# Fitting a nanobody to a TfoX N-terminal domain-containing protein

This site on a TfoX N-terminal domain-containing protein from Pseudomonadota poses a mixed chemical problem. A loop and the adjoining helix put acidic, polar and hydrophobic side chains close together, so a binder has to cover greasy surface without stranding charges. Every structure here, and every verdict on whether an edit helps, hurts or leaves binding alone, is computed rather than measured.

Target: MVAKSRKMIEGDVALSHGEELFAQLASFYATPQTEYPVERAKLFGFDCLRINGKVFAKLHNGHLVMKLPANRIEALVDSAQVSAYEHRGRVLKEWGVIESSKDIISLAEEARGFAGN

Starting nanobody: EVQLVESGGGVVQPGGSLRLSCAASGFTLRNYADYWYRQAAGIERELIAAIFNEDRKLYVDSVKGRFTISRDNSENTMYLQMNSLRAEDTGLYYCARFSVRRRRRGGFLEFEPSWGQGTLVTVSS

Backbone model:
């Protein structure tokens, strides 16, 4: 029996919308960065992006979740670009579920800057 | 299987132009990112340009204003327009495509870049 190595990107398991957004970020941060090396990690079962050991973006149940200042989260929720993130029964004020796909790299750069400082 | 083939390299005088092409075949992919790298003799391969979703582009400083990355999704082809070429641009030029997959439910996303074999650019008098 010949064991096949399956290198089929769209044929293995379908990606959720949040996973598609995370893949866009991972592709951007895979390029060499001279000023801010972003790490991809798996922490507590989450695919994450980190700056200086601090998580600023993660996948949770197929949703892209980002860390941003609370007032920024509030503004983005008001414009329906982000929804509230609840984890273990708590609303986390500095995290938001990303609903809009427009300009996701720019939003991730805000998150990286916030978490890295 | 993902296959990337570069073309359009050649010999050109300083100040000249070339247009490189990178044709992708053997798969249907969501486009996350496409890249151009170059490698001069005795030097590690270096990123020079990238193109992301919504036509966001990135260039290293040494090529900004001279090189333009683009792609045509209808032809599954990426391009690098190189203008105002200099001797230091001589090297082997590779395209790469960022691929992502999940092999198992609940599994970690796997990122696997695919590479072309390269096309040679020589800038000399």
């Amino acid at each position: 029996m010949v064991a096949k190595s399956r290198k089929m990107i769209e044929g293995d398991v379908a990606l959720s919308h949040g996973e598609e957004l995370f893949a866009q970020l991972a592709s951007f941060y895979a390029t060499p960065q001279t000023e801010y090396p972003v790490e991809r990690a798996k922490l507590f079962g989450f695919d994450c992006l980190r700056i200086n050991g601090k998580v600023f973006a993660k996948l949770h149940n197929g949703h892209l979740v980002m860390k941003l200042p609370a007032n920024r989260i509030e503004a983005l929720v008001d414009s329906a670009q982000v929804s509230a993130y609840e984890h273990r029964g708590r609303v986390l004020k500095e995290w938001g579920v990303i609903e809009s796909s427009k300009d996701i790299i720019s939003l991730a750069e805000e998150a990286r800057g916030f978490a890295g400082n | 299987e993902v296959q990337l083939v570069e073309s359009g390299g050649g010999v050109v005088q300083p100040g000249g132009s070339l247009r490189l092409s990178c044709a992708a075949s053997g798969f249907t992919l969501r486009n996350y990112a496409d890249y151009w790298y170059r490698q001069a003799a005795g030097i590690e391969r270096e990123l020079i340009a990238a193109i992301f979703n919504e036509d966001r582009k990135l260039y290293v400083d040494s090529v900004k204003g001279r090189f333009t990355i683009s792609r045509d999704n209808s032809e599954n082809t990426m391009y690098l327009q190189m203008n105002s070429l200099r001797a230091e641009d001589t090297g082997l030029y590779y395209c790469a495509r960022f691929s992502v997959r999940r092999r198992r439910r609940g599994g970690f996303l796997e990122f696997e870049p695919s590479w072309g074999q390269g096309t040679l650019v020589t800038v000399s008098s």

Numbering is sequential along each chain, with no antibody scheme. Each step edits the reference, meaning the best design so far, and is compared with it.

## Step 1: R30H and Y35T

R30H with Y35T is predicted to weaken binding. Binder Arg30 forms a salt bridge with target Glu20, whereas the mostly neutral histidine rests against target Leu15. Threonine loses the tyrosine's hydrogen bond to the target's Ser27 backbone and its packing against Thr31. Either loss could be responsible, and neither edit is kept.

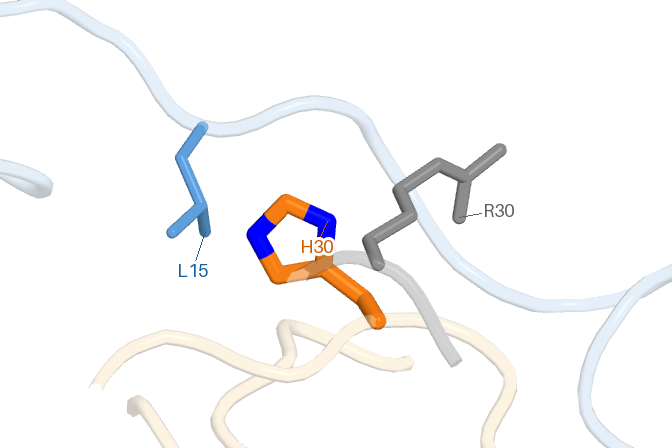
R30H near target Leu15, with the old binder laid onto the new pose; the old side chain is gray, the new one orange and target residues blue. Dashes in these pictures mark polar contacts in a single prediction; the description keeps to bonds found in a majority of the models.

## Step 2: F52L, S99Y and R102K

Together, F52L, S99Y and R102K are expected to reduce affinity sharply. In the reference, Phe52 lies against target Phe28, Thr31 and Ile105, binder Arg102 pairs with target Glu19, and binder Ser99 has no lasting contact. The variant cannot be placed reliably, so the cause stays open.

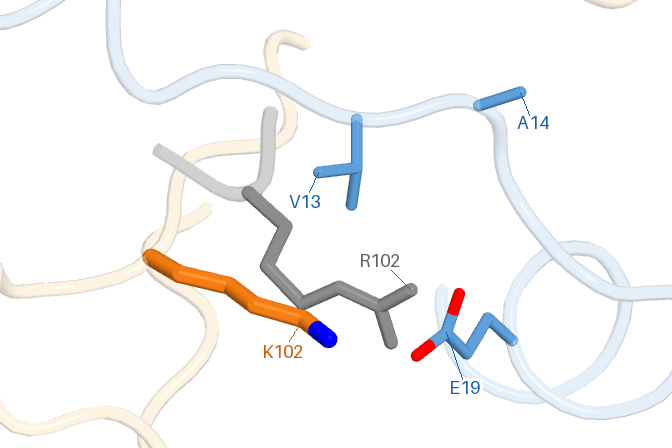
R102K beside target Val13, Ala14 and Glu19.

## Step 3: E54N and E110Y

E54N plus E110Y is predicted to weaken binding greatly. The two glutamates only graze the target, at its Lys102 and Arg40 respectively, and the variant has no dependable pose. These contacts don't explain so large a loss.

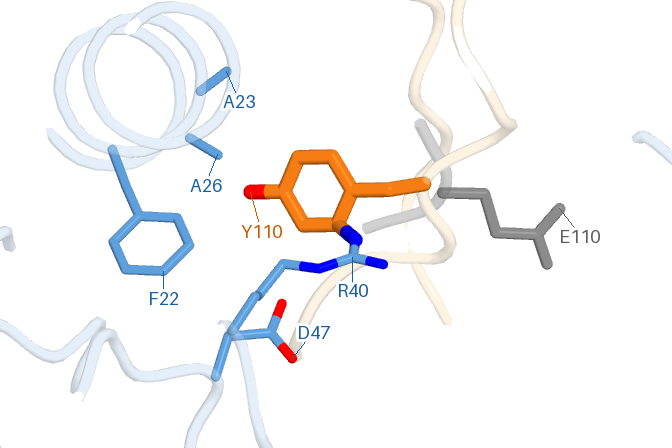
E110Y with target Phe22, Ala23, Ala26, Arg40 and Asp47.

## Step 4: L29F and R102K

L29F with R102K is expected to enhance affinity, and both edits enter the reference. Binder Lys102 keeps arginine's backbone hydrogen bond to target Val13 and salt bridge to target Glu19, and adds packing against that glutamate. Binder Phe29 just brushes target Asp12. The shorter cation may fit more snugly, but neither edit is tested alone.

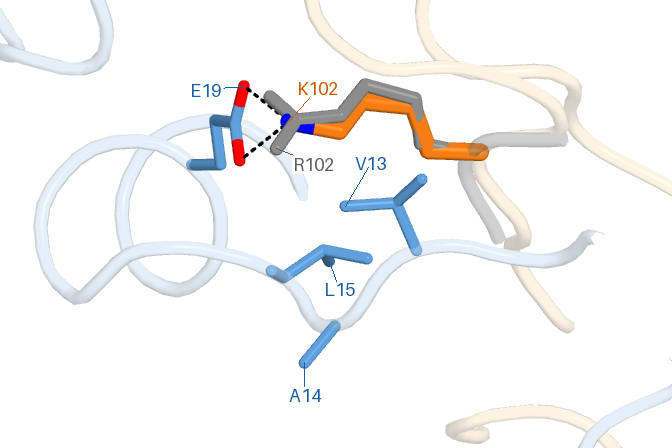
R102K among target Val13, Ala14, Leu15 and Glu19.

## Step 5: Y32V and F108V

Predicted binding is about unchanged by Y32V and F108V, so the reference stays. Binder Val32 gives up the target's Glu20 and Gln24, keeps Ala23 and reaches Ser27. Binder Val108 loses most of the ring's packing across target Lys42, Gly45 and Asp47. Neither ring seems essential, though new contacts elsewhere may compensate.

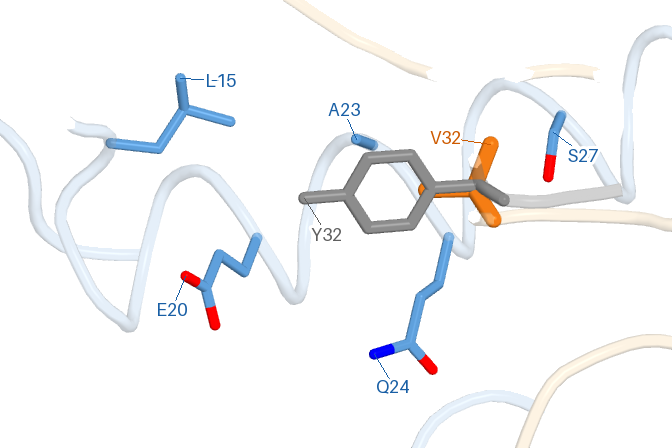
Y32V with target Glu20, Ala23, Gln24 and Ser27.

## Step 6: A33T, N53E and L109N

Combining A33T, N53E and L109N is expected to reduce affinity severely, and no trustworthy pose emerges. Binder Leu109 normally nestles among target Leu15, Glu19, Ala23 and Leu59, a largely nonpolar setting that probably suits an amide poorly. However, binder Asn53 also touches target Gln24, and binder Ala33 skims target Ser27, so the blame may be shared.

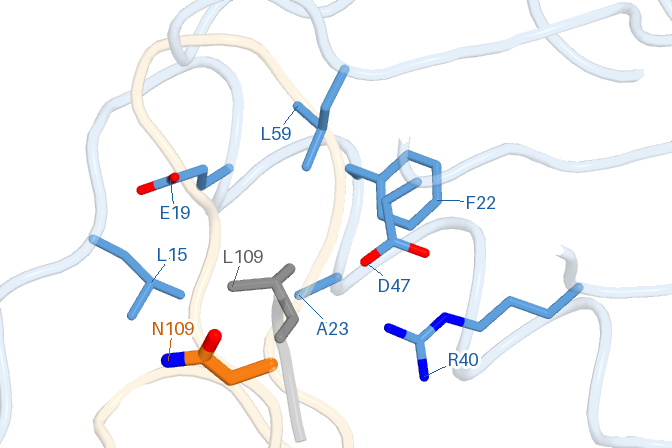
L109N near target Leu15, Glu19, Ala23 and Leu59, with the variant laid onto the earlier pose.

## Step 7: Y32F, R101V and R103H

Y32F, R101V and R103H are predicted to weaken binding. Without its hydroxyl, binder Phe32 still lies against the helix but cannot hydrogen-bond to target Glu20. Binder Val101 loses the salt bridge to target Asp12, binder His103 loses faint loop contacts, and the pose moves. Leaving two acids with fewer partners is a plausible cost.

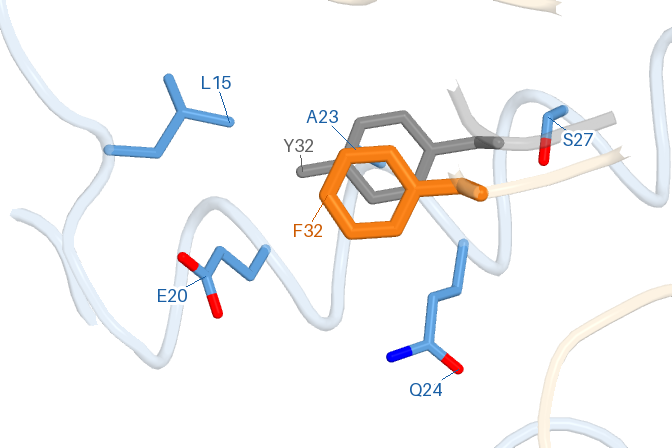
Y32F against target Leu15, Glu20, Ala23 and Gln24.

## Step 8: N31P, Y32V and E54D

The set N31P, Y32V and E54D is predicted to strengthen binding and is carried forward. Binder Val32 covers target Ala23 and Gln24 but releases Glu20. Binder Asp54 hydrogen-bonds to target Gln24, where glutamate had no stable partner, while binder position 31 stays out of contact.

The pose shifts, and binder Tyr35 gains hydrogen bonds to target Ser27 and the Phe28 backbone, although some CDR2 packing is lost. The benefit may come from this overall reseating.

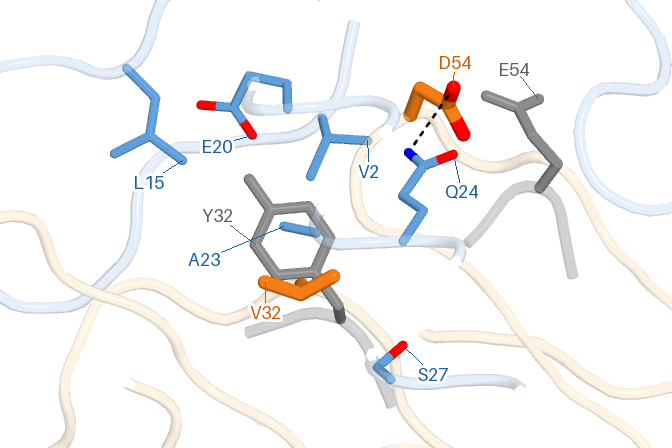
Y32V and E54D with target Glu20, Ala23, Gln24 and Ser27.

## Step 9: Y35E, D54S and L58P

Y35E, D54S and L58P are expected to reduce affinity by a wide margin. Glutamate cannot reproduce the tyrosine's packing and hydrogen bonds around target Ser27 and Phe28, and serine drops the bond to target Gln24. Binder position 58 moves from target Ile105 to Gln33. The altered pose also breaks the salt bridge to target Glu20, suggesting a loosened hold along the helix.

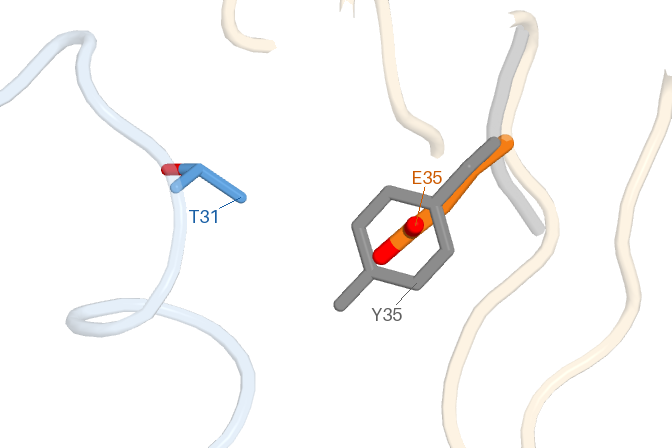
Y35E near target Thr31, with the old binder laid onto the new pose.

## Step 10: F29I, R30H and K102R

With F29I, R30H and K102R, binding is predicted to weaken greatly. Binder Ile29 loses the ring's contact with target Ile9, and binder His30 offers target Glu20 a hydrogen bond in place of a salt bridge. Binder Arg102 retains its charge pair with target Glu19 but not lysine's packing there. Several modest losses may add up as the pose shifts.

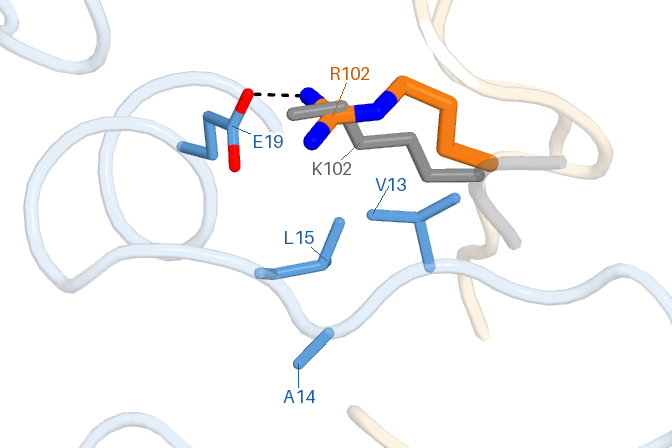
K102R beside target Val13, Ala14, Leu15 and Glu19.

## Step 11: G26E and D54Q

G26E with D54Q is expected to reduce affinity. Binder Glu26 gains only a glancing contact with target Met8. Binder Gln54 loses the hydrogen bond to target Gln24, as do its CDR2 neighbors Asn53 and Arg56, so the longer side chain may disturb a small polar network.

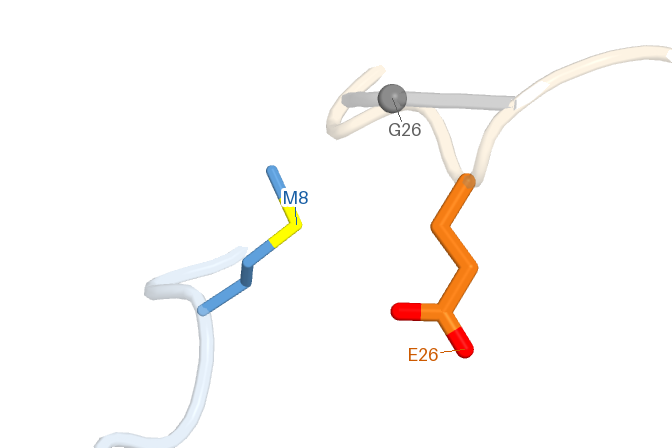
G26E near target Met8, with the old binder laid onto the new pose.

## Step 12: R30K, K102I and R103H

The edits R30K, K102I and R103H are predicted to weaken binding. Binder Lys30 preserves the salt bridge to target Glu20, and binder His103 gives up only marginal contacts. Binder Ile102 is the likelier culprit: in the shifted pose it meets the target's Leu15 but loses both the Glu19 salt bridge and the Val13 backbone bond.

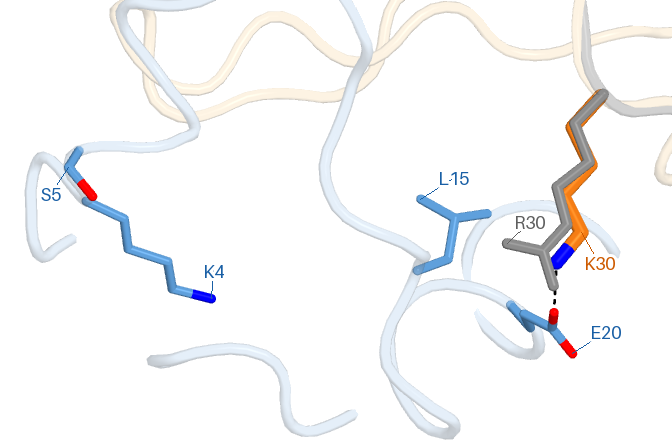
R30K with target Lys4, Ser5, Leu15 and Glu20.

## Step 13: D54Y, K102Q and R104I

D54Y, K102Q and R104I are expected to reduce affinity steeply. Neutral binder Gln102 loses target Glu19 and hardly reaches Val13, while binder Ile104 has no persistent contact. With tyrosine at 54, binder positions 53, 54 and 56 all lose their hydrogen bonds to target Gln24. Two polar anchors fail together, which may explain the size of the drop.

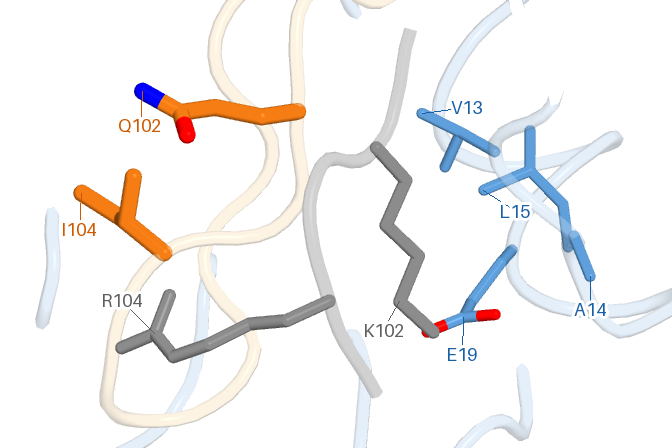
K102Q and R104I beside target Val13, Ala14, Leu15 and Glu19.

## Step 14: P31H and F108G

P31H and F108G leave expected affinity roughly level and are not kept. Binder position 31 stays off the target, and glycine removes nearly all the packing against target Lys42, Gly45 and Asp47. The pose adjusts, adding contacts with target Glu20 and Val13. As in step 5, the binder's Phe108 ring looks dispensable.

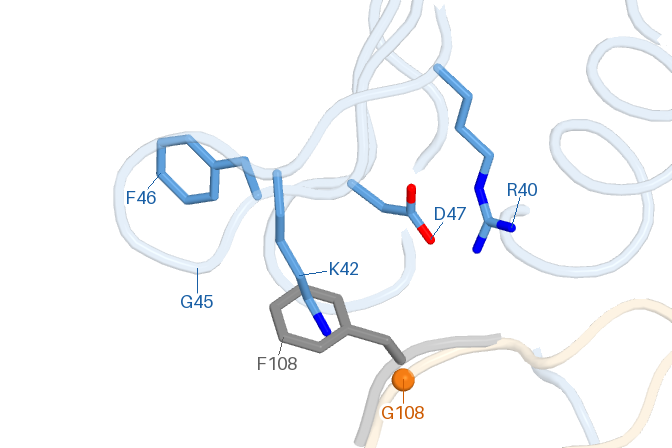
F108G with target Arg40, Lys42, Gly45, Phe46 and Asp47.

## Step 15: F52Y and R103T

Pairing F52Y with R103T is predicted to weaken binding sharply. Binder Tyr52 keeps target Gln24 but loses Ile105, and binder Thr103 loses its light touch on the target loop. The pose moves, separating binder Arg30 from its salt bridge with target Glu20. The added hydroxyl may fit poorly, or lost positive charge near the acidic loop may matter.

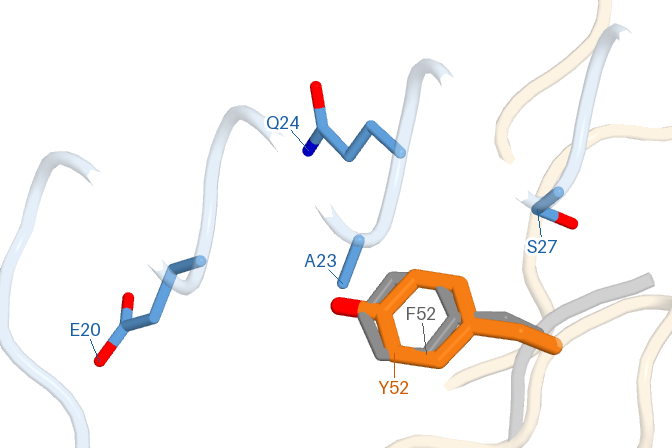
F52Y near target Glu20, Ala23, Gln24 and Ser27, with the old binder laid onto the new pose.

## Step 16: V32E, F52Y and N53D

V32E, F52Y and N53D are expected to reduce affinity greatly, leaving no reliable pose to inspect. In the reference, Val32 covers target Ala23 and Gln24, and binder Asn53 hydrogen-bonds to target Glu20 and Gln24. Two new carboxylates near that glutamate could be repelled, though F52Y may also contribute.

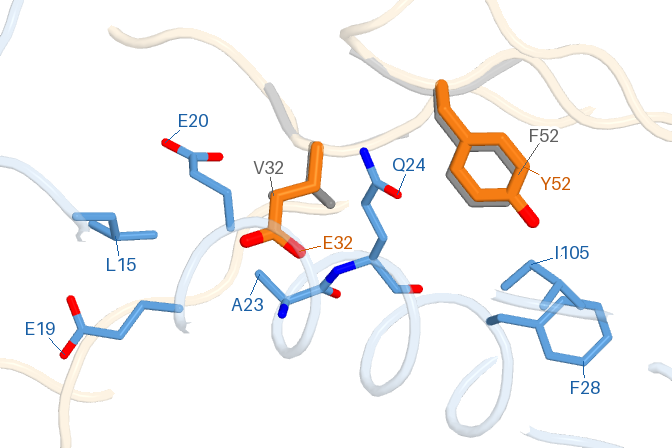
F52Y and V32E near target Glu20, Ala23, Gln24 and Ile105, with the variant laid onto the earlier pose.

## Step 17: Y35N, F52S and R105I

After Y35N, F52S and R105I, predicted binding is far weaker. Binder Asn35 scarcely reaches target Ser27, and binder Ser52 keeps target Gln24 but loses Ile105. The binder's own position 105 trades one faint contact for another. Removing two aromatic rings probably leaves the target's Phe28 and Ile105 poorly covered.

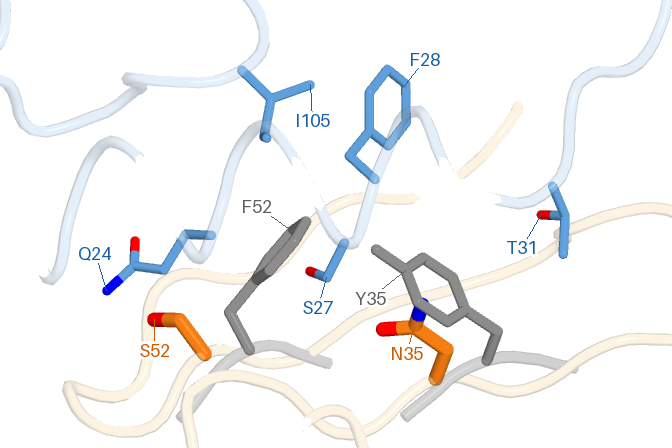
Y35N and F52S with target Gln24, Ser27, Phe28, Thr31 and Ile105.

## Step 18: G107P, F108T and F111I

G107P, F108T and F111I are expected to enhance affinity, and all three join the reference. Binder Thr108 replaces ring packing with a hydrogen bond to target Lys42, while binder Ile111 keeps target Ala23 and Arg40 but releases Ala26. Binder Pro107 has no lasting contact, though it may stiffen CDR3. The pose also shifts, bringing binder Leu58 onto target Phe28, so no single edit can take the credit.

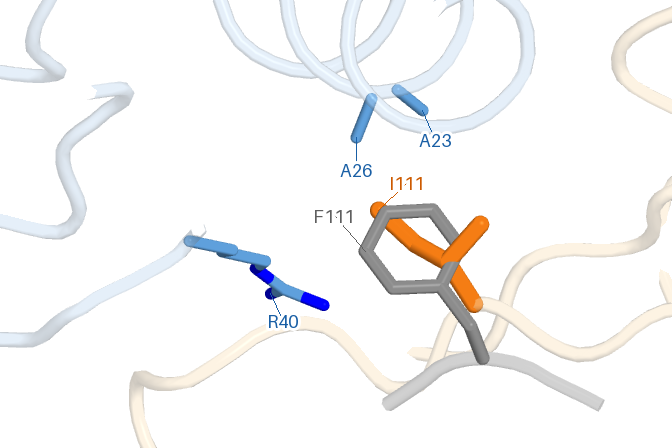
F111I beside target Ala23, Ala26 and Arg40.

## The resulting design and what this target wants

The best design comes from step 18. It carries L29F, N31P, Y32V, E54D, R102K, G107P, F108T and F111I, has a confidently modelled interface, and is predicted to bind far more strongly than the start.

Final nanobody: EVQLVESGGGVVQPGGSLRLSCAASGFTFRPVADYWYRQAAGIERELIAAIFNDDRKLYVDSVKGRFTISRDNSENTMYLQMNSLRAEDTGLYYCARFSVRKRRRGPTLEIEPSWGQGTLVTVSS

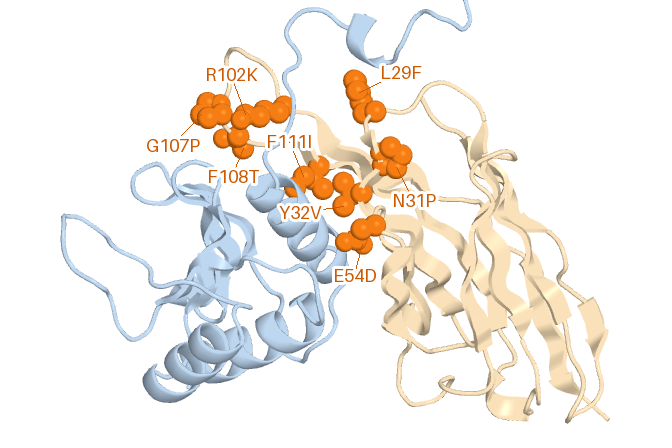
The whole final complex, with the target pale blue, the binder pale orange and side chains that differ from the start as orange spheres.

The predictions favor cations facing the target's acids: binder Arg30 at Glu20, Arg101 at Asp12 and Lys102 at Glu19. That lysine also pairs its backbone with target Val13.

They also favor aromatic and aliphatic cover nearby. Binder Tyr35 packs and hydrogen-bonds at target Ser27 and Phe28, binder Phe52 and Leu58 cover target Ile105, and binder Leu109 sits against target Leu15 and Leu59. Short polar residues suit binder positions 53 and 54, with Asn53 bonding to target Glu20 and Gln24, and Asp54 ending up at target Ser101. Binder positions 32, 108 and 111 need no ring, as valine, threonine and isoleucine serve there.

The predictions disfavor designs that neutralize binder positions 30, 101 or 102, replace Tyr35, Phe52 or Arg103, make 109 polar, or put acids at 32 and 53. All these edits come in combinations, so each warning is an inference about its position.